Engineer: The target is a DNA-binding response regulator from Pseudomonadota, possibly just one domain of it: MDVSATAPSDVTKVLIIDDDPIICAIATRILSEAGYDVICVANGEDAMDIAWYEAPDIVLLDCGLPGKPGMTLLNEFRASARFRAIPIVMMTSRRSQWSERIAREHGANAYIRKPFDARNLLIEVARVFSGL

The starting design is an 83-residue minibinder: GAVEISVRVFEELGFRRRIELELRYRGTSIRFYISRRDYRRFREEYEFLARNPPPDDEDYKEALEILRRLLEAYERIEERRRQ

The two are predicted to dock like this:
Amino acid sequence: MDVSATAPSDVTKVLIIDDDPIICAIATRILSEAGYDVICVANGEDAMDIAWYEAPDIVLLDCGLPGKPGMTLLNEFRASARFRAIPIVMMTSRRSQWSERIAREHGANAYIRKPFDARNLLIEVARVFSGL
Amino acid sequence: GAVEISVRVFEELGFRRRIELELRYRGTSIRFYISRRDYRRFREEYEFLARNPPPDDEDYKEALEILRRLLEAYERIEERRRQ
């Protein structure tokens, strides 16, 4: 009755929450090539349910999600007993020190500008994951 | 090549209807959870980029190929459901 016996490999799993198809495709390619398993969710309303089902190790969260703002979703992750400590990298097409400060105050572990270059994305993902 | 696509239809997760599309890439997996609304947005963006191709950038070309295959897989699933 060990449910872990049905689990996939020990590969680090990254959940990307971003409604931009090009960002999703670029990020999934970069992370998969580096050896991460990747789940991409284009709809913020589904993100918590899918996170619960997929049990990711790291979340990349778009600030500008339509419908449910990324800051709302960040707060939901931090309010969840299961995900309160999960590393979260916020992604934004506009970078401002005010929005970065607010995201950090609400528990974001990092903040990265889109479009991102592959090296910067991988460095930030590795950095926040190793901080566990 | 480097991208292999296997498709698993997961129309109901017990909480919402979604289609799960799994792609295998160099020994890892990429899973997309998309709705019909997501598909429509993705299709529109892909069509725009096909008519307005970006500069020659291999990473961007690979991203577009992933997106194209995702869209085709979704369309095959939807066509099958209409039968």
């Amino acid at each position: 009755m060990d449910v872990s016996a049905t689990a996939p490999s020990d590969v680090t799993k990254v959940l990307i929450i971003d409604d931009d198809p090009i960002i999703c495709a670029i990020a999934t390619r970069i992370l998969s090539e580096a050896g991460y398993d990747v789940i991409c969710v284009a709809n913020g309303e589904d993100a918590m349910d899918i996170a619960w089902y997929e049990a990711p190790d790291i979340v990349l969260l778009d600030c500008g999600l339509p419908g449910k703002p990324g800051m709302t979703l960040l707060n939901e992750f931090r309010a969840s007993a299961r995900f309160r400590a999960i590393p979260i990298v916020m992604m934004t097409s506009r970078r401002s020190q005010w929005s970065e400060r607010i995201a950090r105050e609400h528990g974001a572990n990092a903040y990265i500008r889109k479009p991102f270059d592959a090296r910067n994305l991988l460095i930030e993902v590795a950095r926040v994951f190793s901080g566990l | 090549g480097a991208v292999e696509i296997s498709v698993r239809v997961f129309e109901e997760l017990g909480f919402r209807r979604r289609i799960e599309l799994e792609l295998r890439y160099r020994g890892t997996s990429i899973r997309f959870y998309i709705s019909r609304r997501d598909y429509r947005r993705f299709r529109e963006e892909y069509e725009f980029l096909a008519r307005n191709p970006p500069p020659d950038d291999e990473d961007y070309k690979e991203a577009l190929e992933i997106l194209r295959r995702l869209l085709e897989a979704y369309e095959r699933i939807e066509e099958r459901r209409r039968q």

Where do they meet?

Analyst: All structures and binding effects here are computed predictions, not measurements. Binder strand 3 pairs with the target strand carrying V38 and C40, near acidic target residues D37, D46 and E54. Binder helices 1 and 2 cover a target helix presenting nonpolar P21, I22, A25 and I26, followed by R29.

Engineer: Call the best binder so far the template. What does T28->R in its strand 3 do?

Analyst: Predicted affinity is about the same. Like threonine, arginine touches target G35 and Y36, and it adds target S32 and a salt bridge to D37 without evident benefit. The template stays.

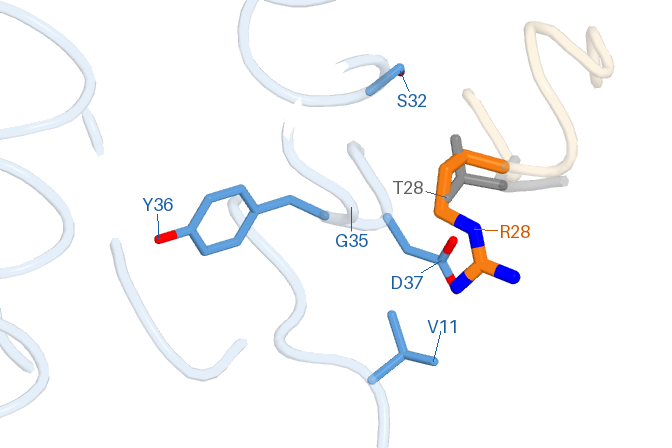
T28->R, with the old side chain gray, the new one orange, and target residues including S32 and D37 blue. Each close-up shows one of several predicted models, with close polar atoms joined by dashes; some don't hold up in repeat predictions, and the text doesn't count them.

Engineer: And Y33->F, along the same strand?

Analyst: Computed binding goes down. Tyrosine lies against target I39 and I50 and hydrogen-bonds to E54, whereas the phenylalanine design has no reliable pose. Only the hydroxyl is removed, so its bond probably matters.

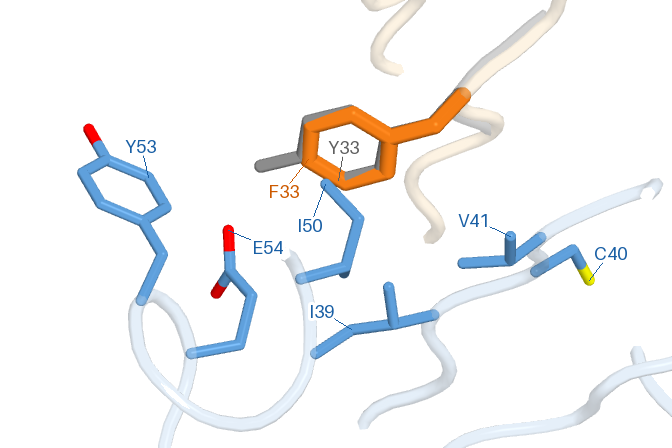
Y33->F beside target I39, I50 and E54.

Engineer: What about T28->R, I30->M and I34->L together in strand 3?

Analyst: This is a better predicted binder and becomes the template. Arginine touches target S32 and G35, methionine keeps target T28 but gives up S32 and V38, and leucine grazes target A42. Binder D38 gains a hydrogen bond to target N43, while binder S29 loses its backbone bonds. These mixed changes single out no cause.

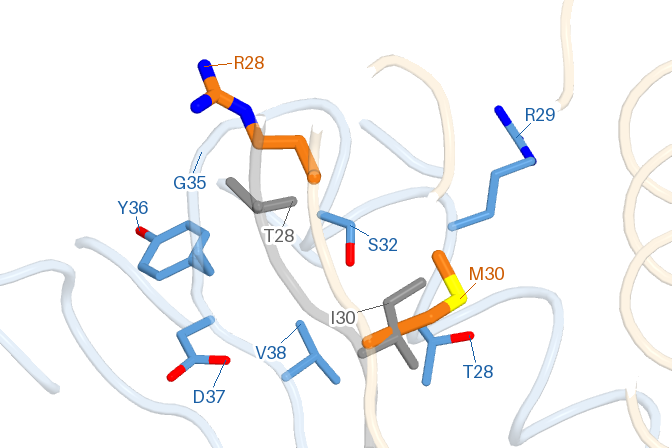
T28->R and I30->M near target T28, S32 and V38.

Engineer: How does the design with R18->E, M30->K, R31->E and R41->A fare?

Analyst: Predicted affinity decreases sharply, and the binder cannot be placed with confidence. In the template, loop residue R18 forms a salt bridge with target D46, and strand residue R31 with target D37 and E54. Reversing those charges plausibly repels this acidic surface, though no substitution is isolated.

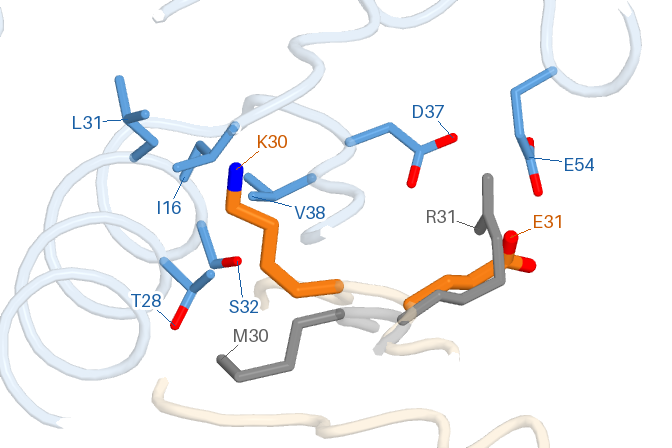
R31->E and M30->K laid onto the earlier pose, near target T28, D37 and E54.

Engineer: In the helices, what of L49->F, D59->E, E62->D and L67->A?

Analyst: That is a far poorer predicted binder, with no dependable pose. The template's L49 and L67 cover target I22 and P21 respectively, while both acids meet target R29. Resizing the leucines may spoil the nonpolar fit, but the effects cannot be separated.

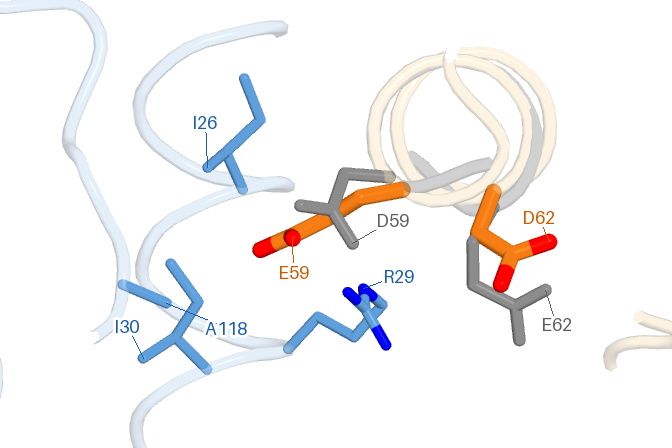
D59->E and E62->D around target I26, R29 and I30.

Engineer: And D59->I alone, in helix 2?

Analyst: Computed binding goes up, making this the template. Isoleucine gives up aspartate's salt bridge to target R29 but still rests against that residue and also reaches target I30. Covering more nonpolar surface seems worth more than the charge pair. Binder S29 also regains its backbone bond to target V38.

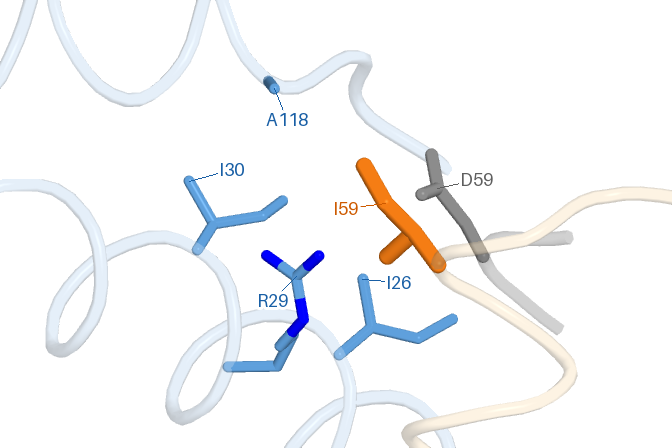
D59->I beside target R29 and I30.

Engineer: What does L67->F do in that helix?

Analyst: Predicted affinity decreases greatly. Leucine fits against target P21, I22 and A25, while phenylalanine loses A25. The rigid ring probably suits this patch less well than a branched chain.

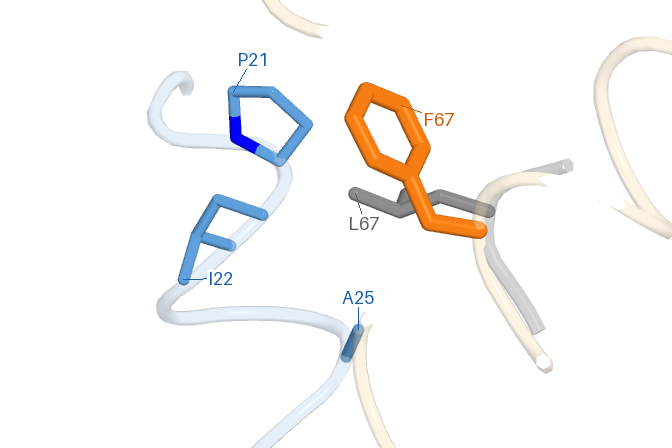
L67->F facing target P21, I22 and A25.

Engineer: And F15->D, in a loop?

Analyst: Computed binding is essentially unchanged. Neither residue makes steady target contact in this template, which may explain the indifference. F15 stays.

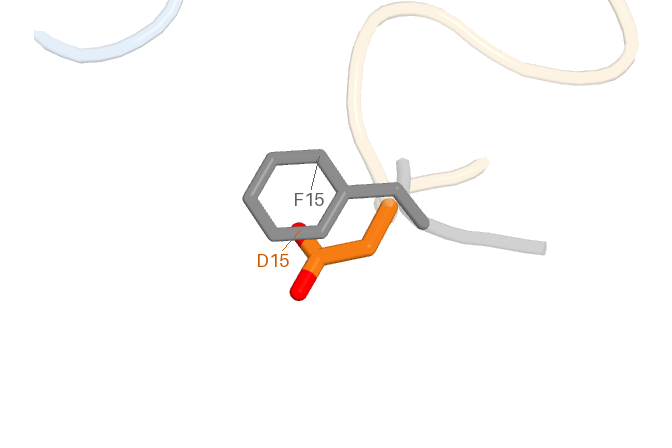
F15->D, with no target residue close enough to draw.

Engineer: What happens with R41->Y, F42->Y and A63->I in the helices?

Analyst: The design is a much poorer predicted binder. Position 41 trades a salt bridge and hydrogen bond with target D19 for contact with P21. The other two keep their partners, but binder I59 loses target I30 and binder S29 loses target V38. Added bulk may shift the binder, though the responsible substitution is unclear.

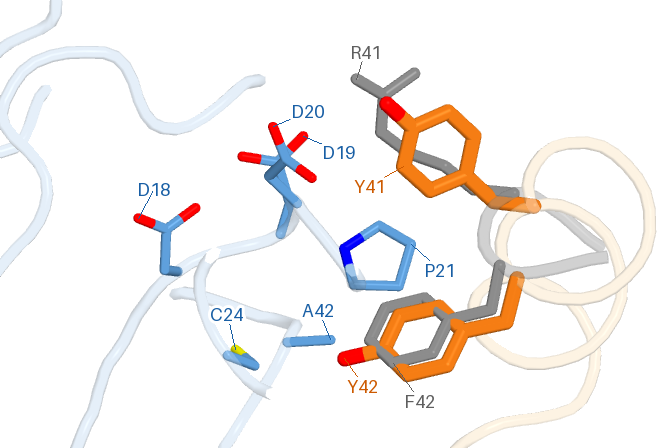
F42->Y and R41->Y near target D19, P21 and A42.

Engineer: And F42->M by itself, in helix 1?

Analyst: Predicted affinity holds about level. Methionine keeps target P21 and loses A42, suggesting that another sizeable nonpolar side chain can serve here. The template keeps phenylalanine.

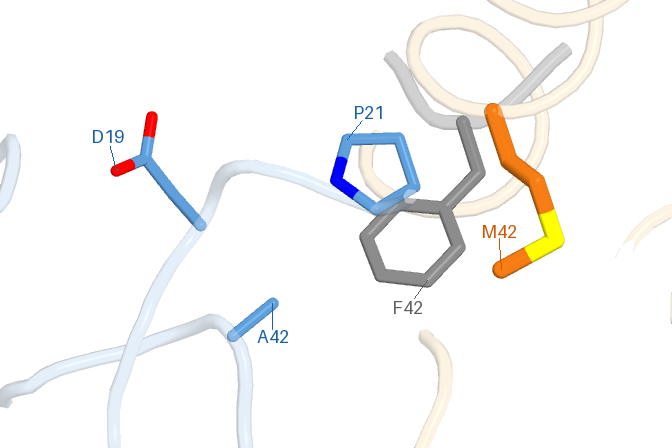
F42->M beside target P21 and A42.

Engineer: How about M30->N, R31->F and A63->V?

Analyst: Computed binding goes down steeply. In strand 3, asparagine adds hydrogen bonds to target S32 and V38, while phenylalanine keeps the backbone pairing and touches target I39 but forfeits the salt bridge to E54. Valine, like alanine, meets target A25 and I26. The lost charge pair is one possible cause among these changes.

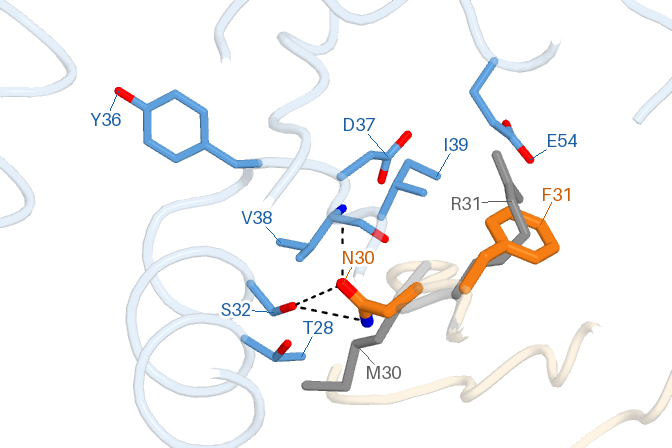
R31->F and M30->N near target S32, V38, I39 and E54.

Engineer: What does D38->A do in helix 1?

Analyst: Predicted affinity decreases markedly. Alanine still touches target A42 but cannot hydrogen-bond to N43. Aspartate's bond appears to outweigh its proximity to negatively charged target D46, and a new bond from binder S35 to target N43 does not make up the loss.

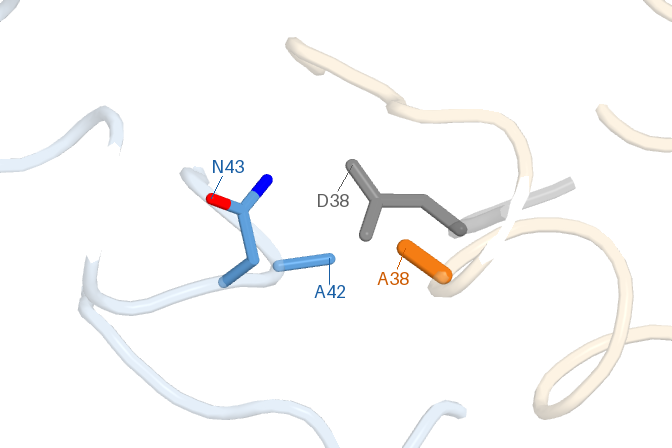
D38->A beside target A42 and N43.

Engineer: And the loop substitution R18->Y?

Analyst: It is a comparable predicted binder, so R18 stays. Tyrosine replaces the salt bridge to target D46 with hydrogen bonds to target D46 and N43, apparently an even exchange.

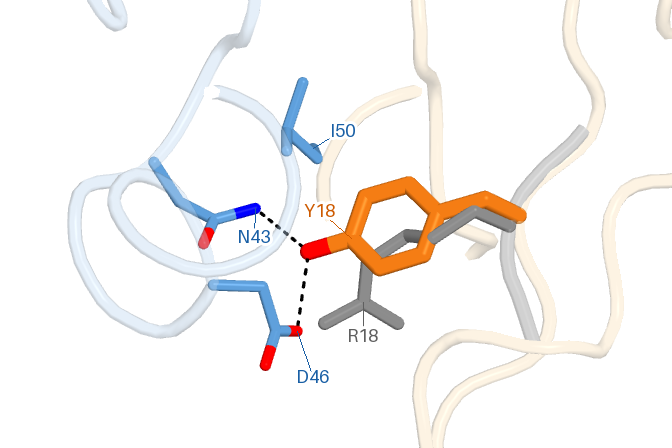
R18->Y near target N43, D46 and I50.

Engineer: What about S35->Q, Y60->I and L67->V?

Analyst: Computed binding goes down a long way. The loop glutamine gains a hydrogen bond to target D46, but in helix 2, position 60 loses target I22 and I26, and position 67 retains only target P21. Uncovering that nonpolar patch is a likely cause, although the substitutions come together.

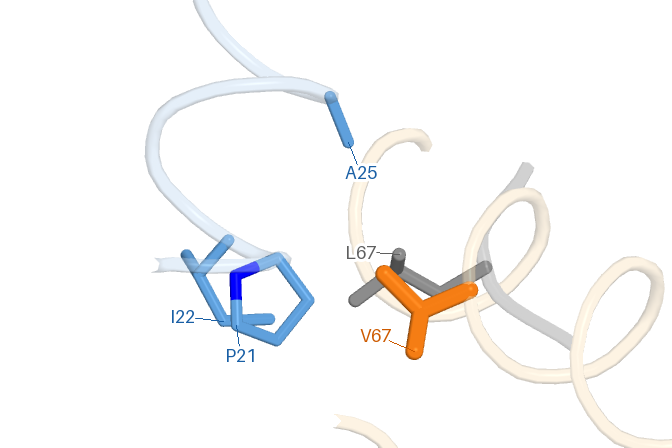
L67->V facing target P21, I22 and A25.

Engineer: And G27->S, R41->N, P53->V and E62->D?

Analyst: Predicted affinity increases, and all four enter the template. Asparagine keeps the hydrogen bond to target D19's backbone without the salt bridge, and aspartate preserves the bridge to target R29. Loop positions 27 and 53 make no steady target contact before or after. The contacts do not explain the gain.

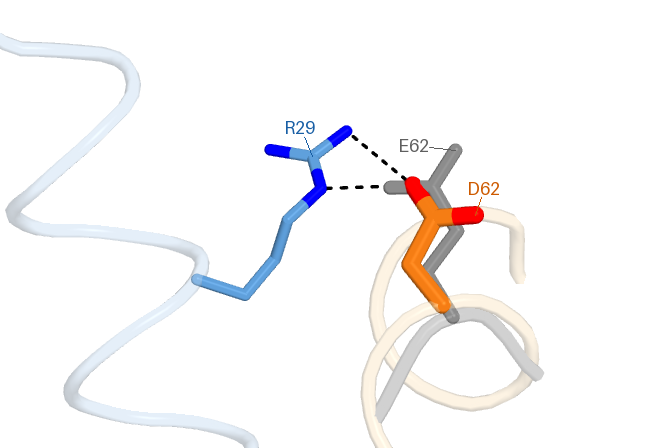
E62->D beside target R29.

Engineer: What follows from R31->V, F32->Y, Y33->F and E45->D?

Analyst: A far poorer predicted binder results, with no trustworthy pose. The template's R31 and Y33 both make polar bonds to target E54, which their replacements cannot. Y33->F is already harmful alone in the starting design, and the others may add to that.

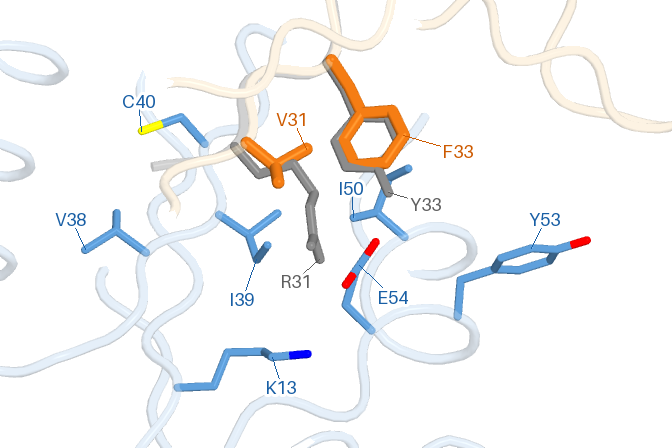
Y33->F and R31->V near target I39, I50 and E54.

Engineer: And E45->T, in helix 1?

Analyst: Computed binding stays about where it is. Threonine keeps contact with target P21 and removes a negative charge near target D20, so that repulsion seems minor. The template retains E45.

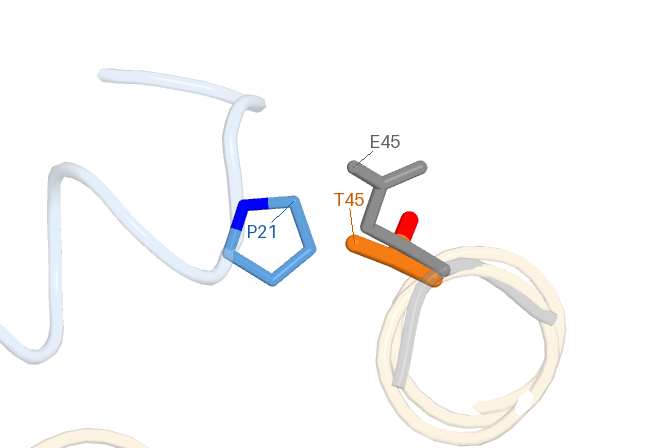
E45->T beside target P21.

Engineer: What does R28->W do in strand 3?

Analyst: Predicted affinity decreases. Arginine here spans target V11, S32, G35 and Y36 and bridges to D37, whereas tryptophan keeps only S32. Neighbouring binder S29 loses its backbone bonds too. Since threonine serves about as well as arginine in the starting design, the bulky ring may matter more than the lost charge.

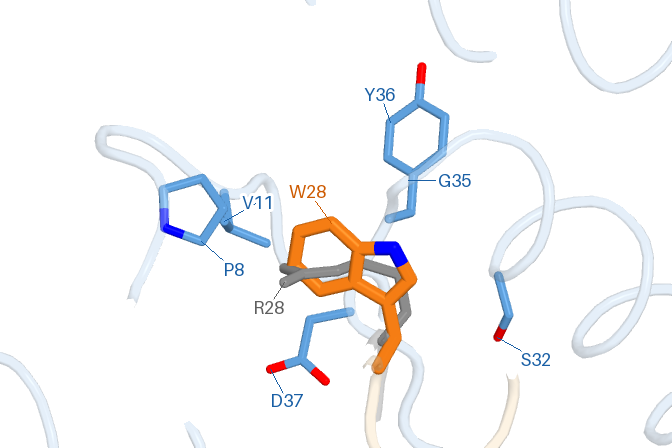
R28->W near target V11, S32, Y36 and D37.

Engineer: Which design is best overall?

Analyst: The template carrying G27->S, T28->R, I30->M, I34->L, R41->N, P53->V, D59->I and E62->D. It is a far better predicted binder than the start, with a confidently modelled interface. Its sequence is: GAVEISVRVFEELGFRRRIELELRYRSRSMRFYLSRRDYRNFREEYEFLARNVPPDDEIYKDALEILRRLLEAYERIEERRRQ

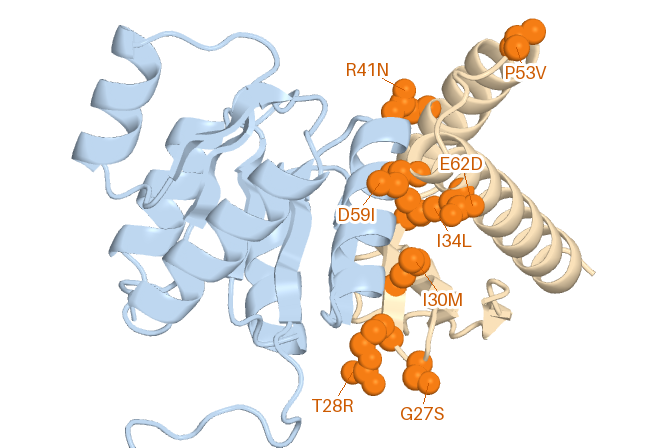
The final complex, with the target pale blue, the binder pale orange, and side chains that differ from the start as orange spheres.

Engineer: So what does this target want from a binder?

Analyst: The predictions favor a strand paired with target V38 and C40, with binder Y33 offering its hydroxyl to target E54 and, less certainly, binder R31 offering a positive charge. They also favor a hydrogen-bonding side chain at binder position 38, like aspartate, facing target N43.

Over the target helix, they favor well-fitted nonpolar side chains: leucine at binder position 67, isoleucine at 59 and, judging only from combined substitutions, Y60's ring and a small A63. Binder position 62 reaches target R29 with either acid, while 18 tolerates tyrosine, 42 methionine and 45 threonine.

They argue against phenylalanine at binder position 33 or 67, alanine at 38 and tryptophan at 28, and probably against shrinking L67 or placing acids at 18 and 31, opposite the target's own.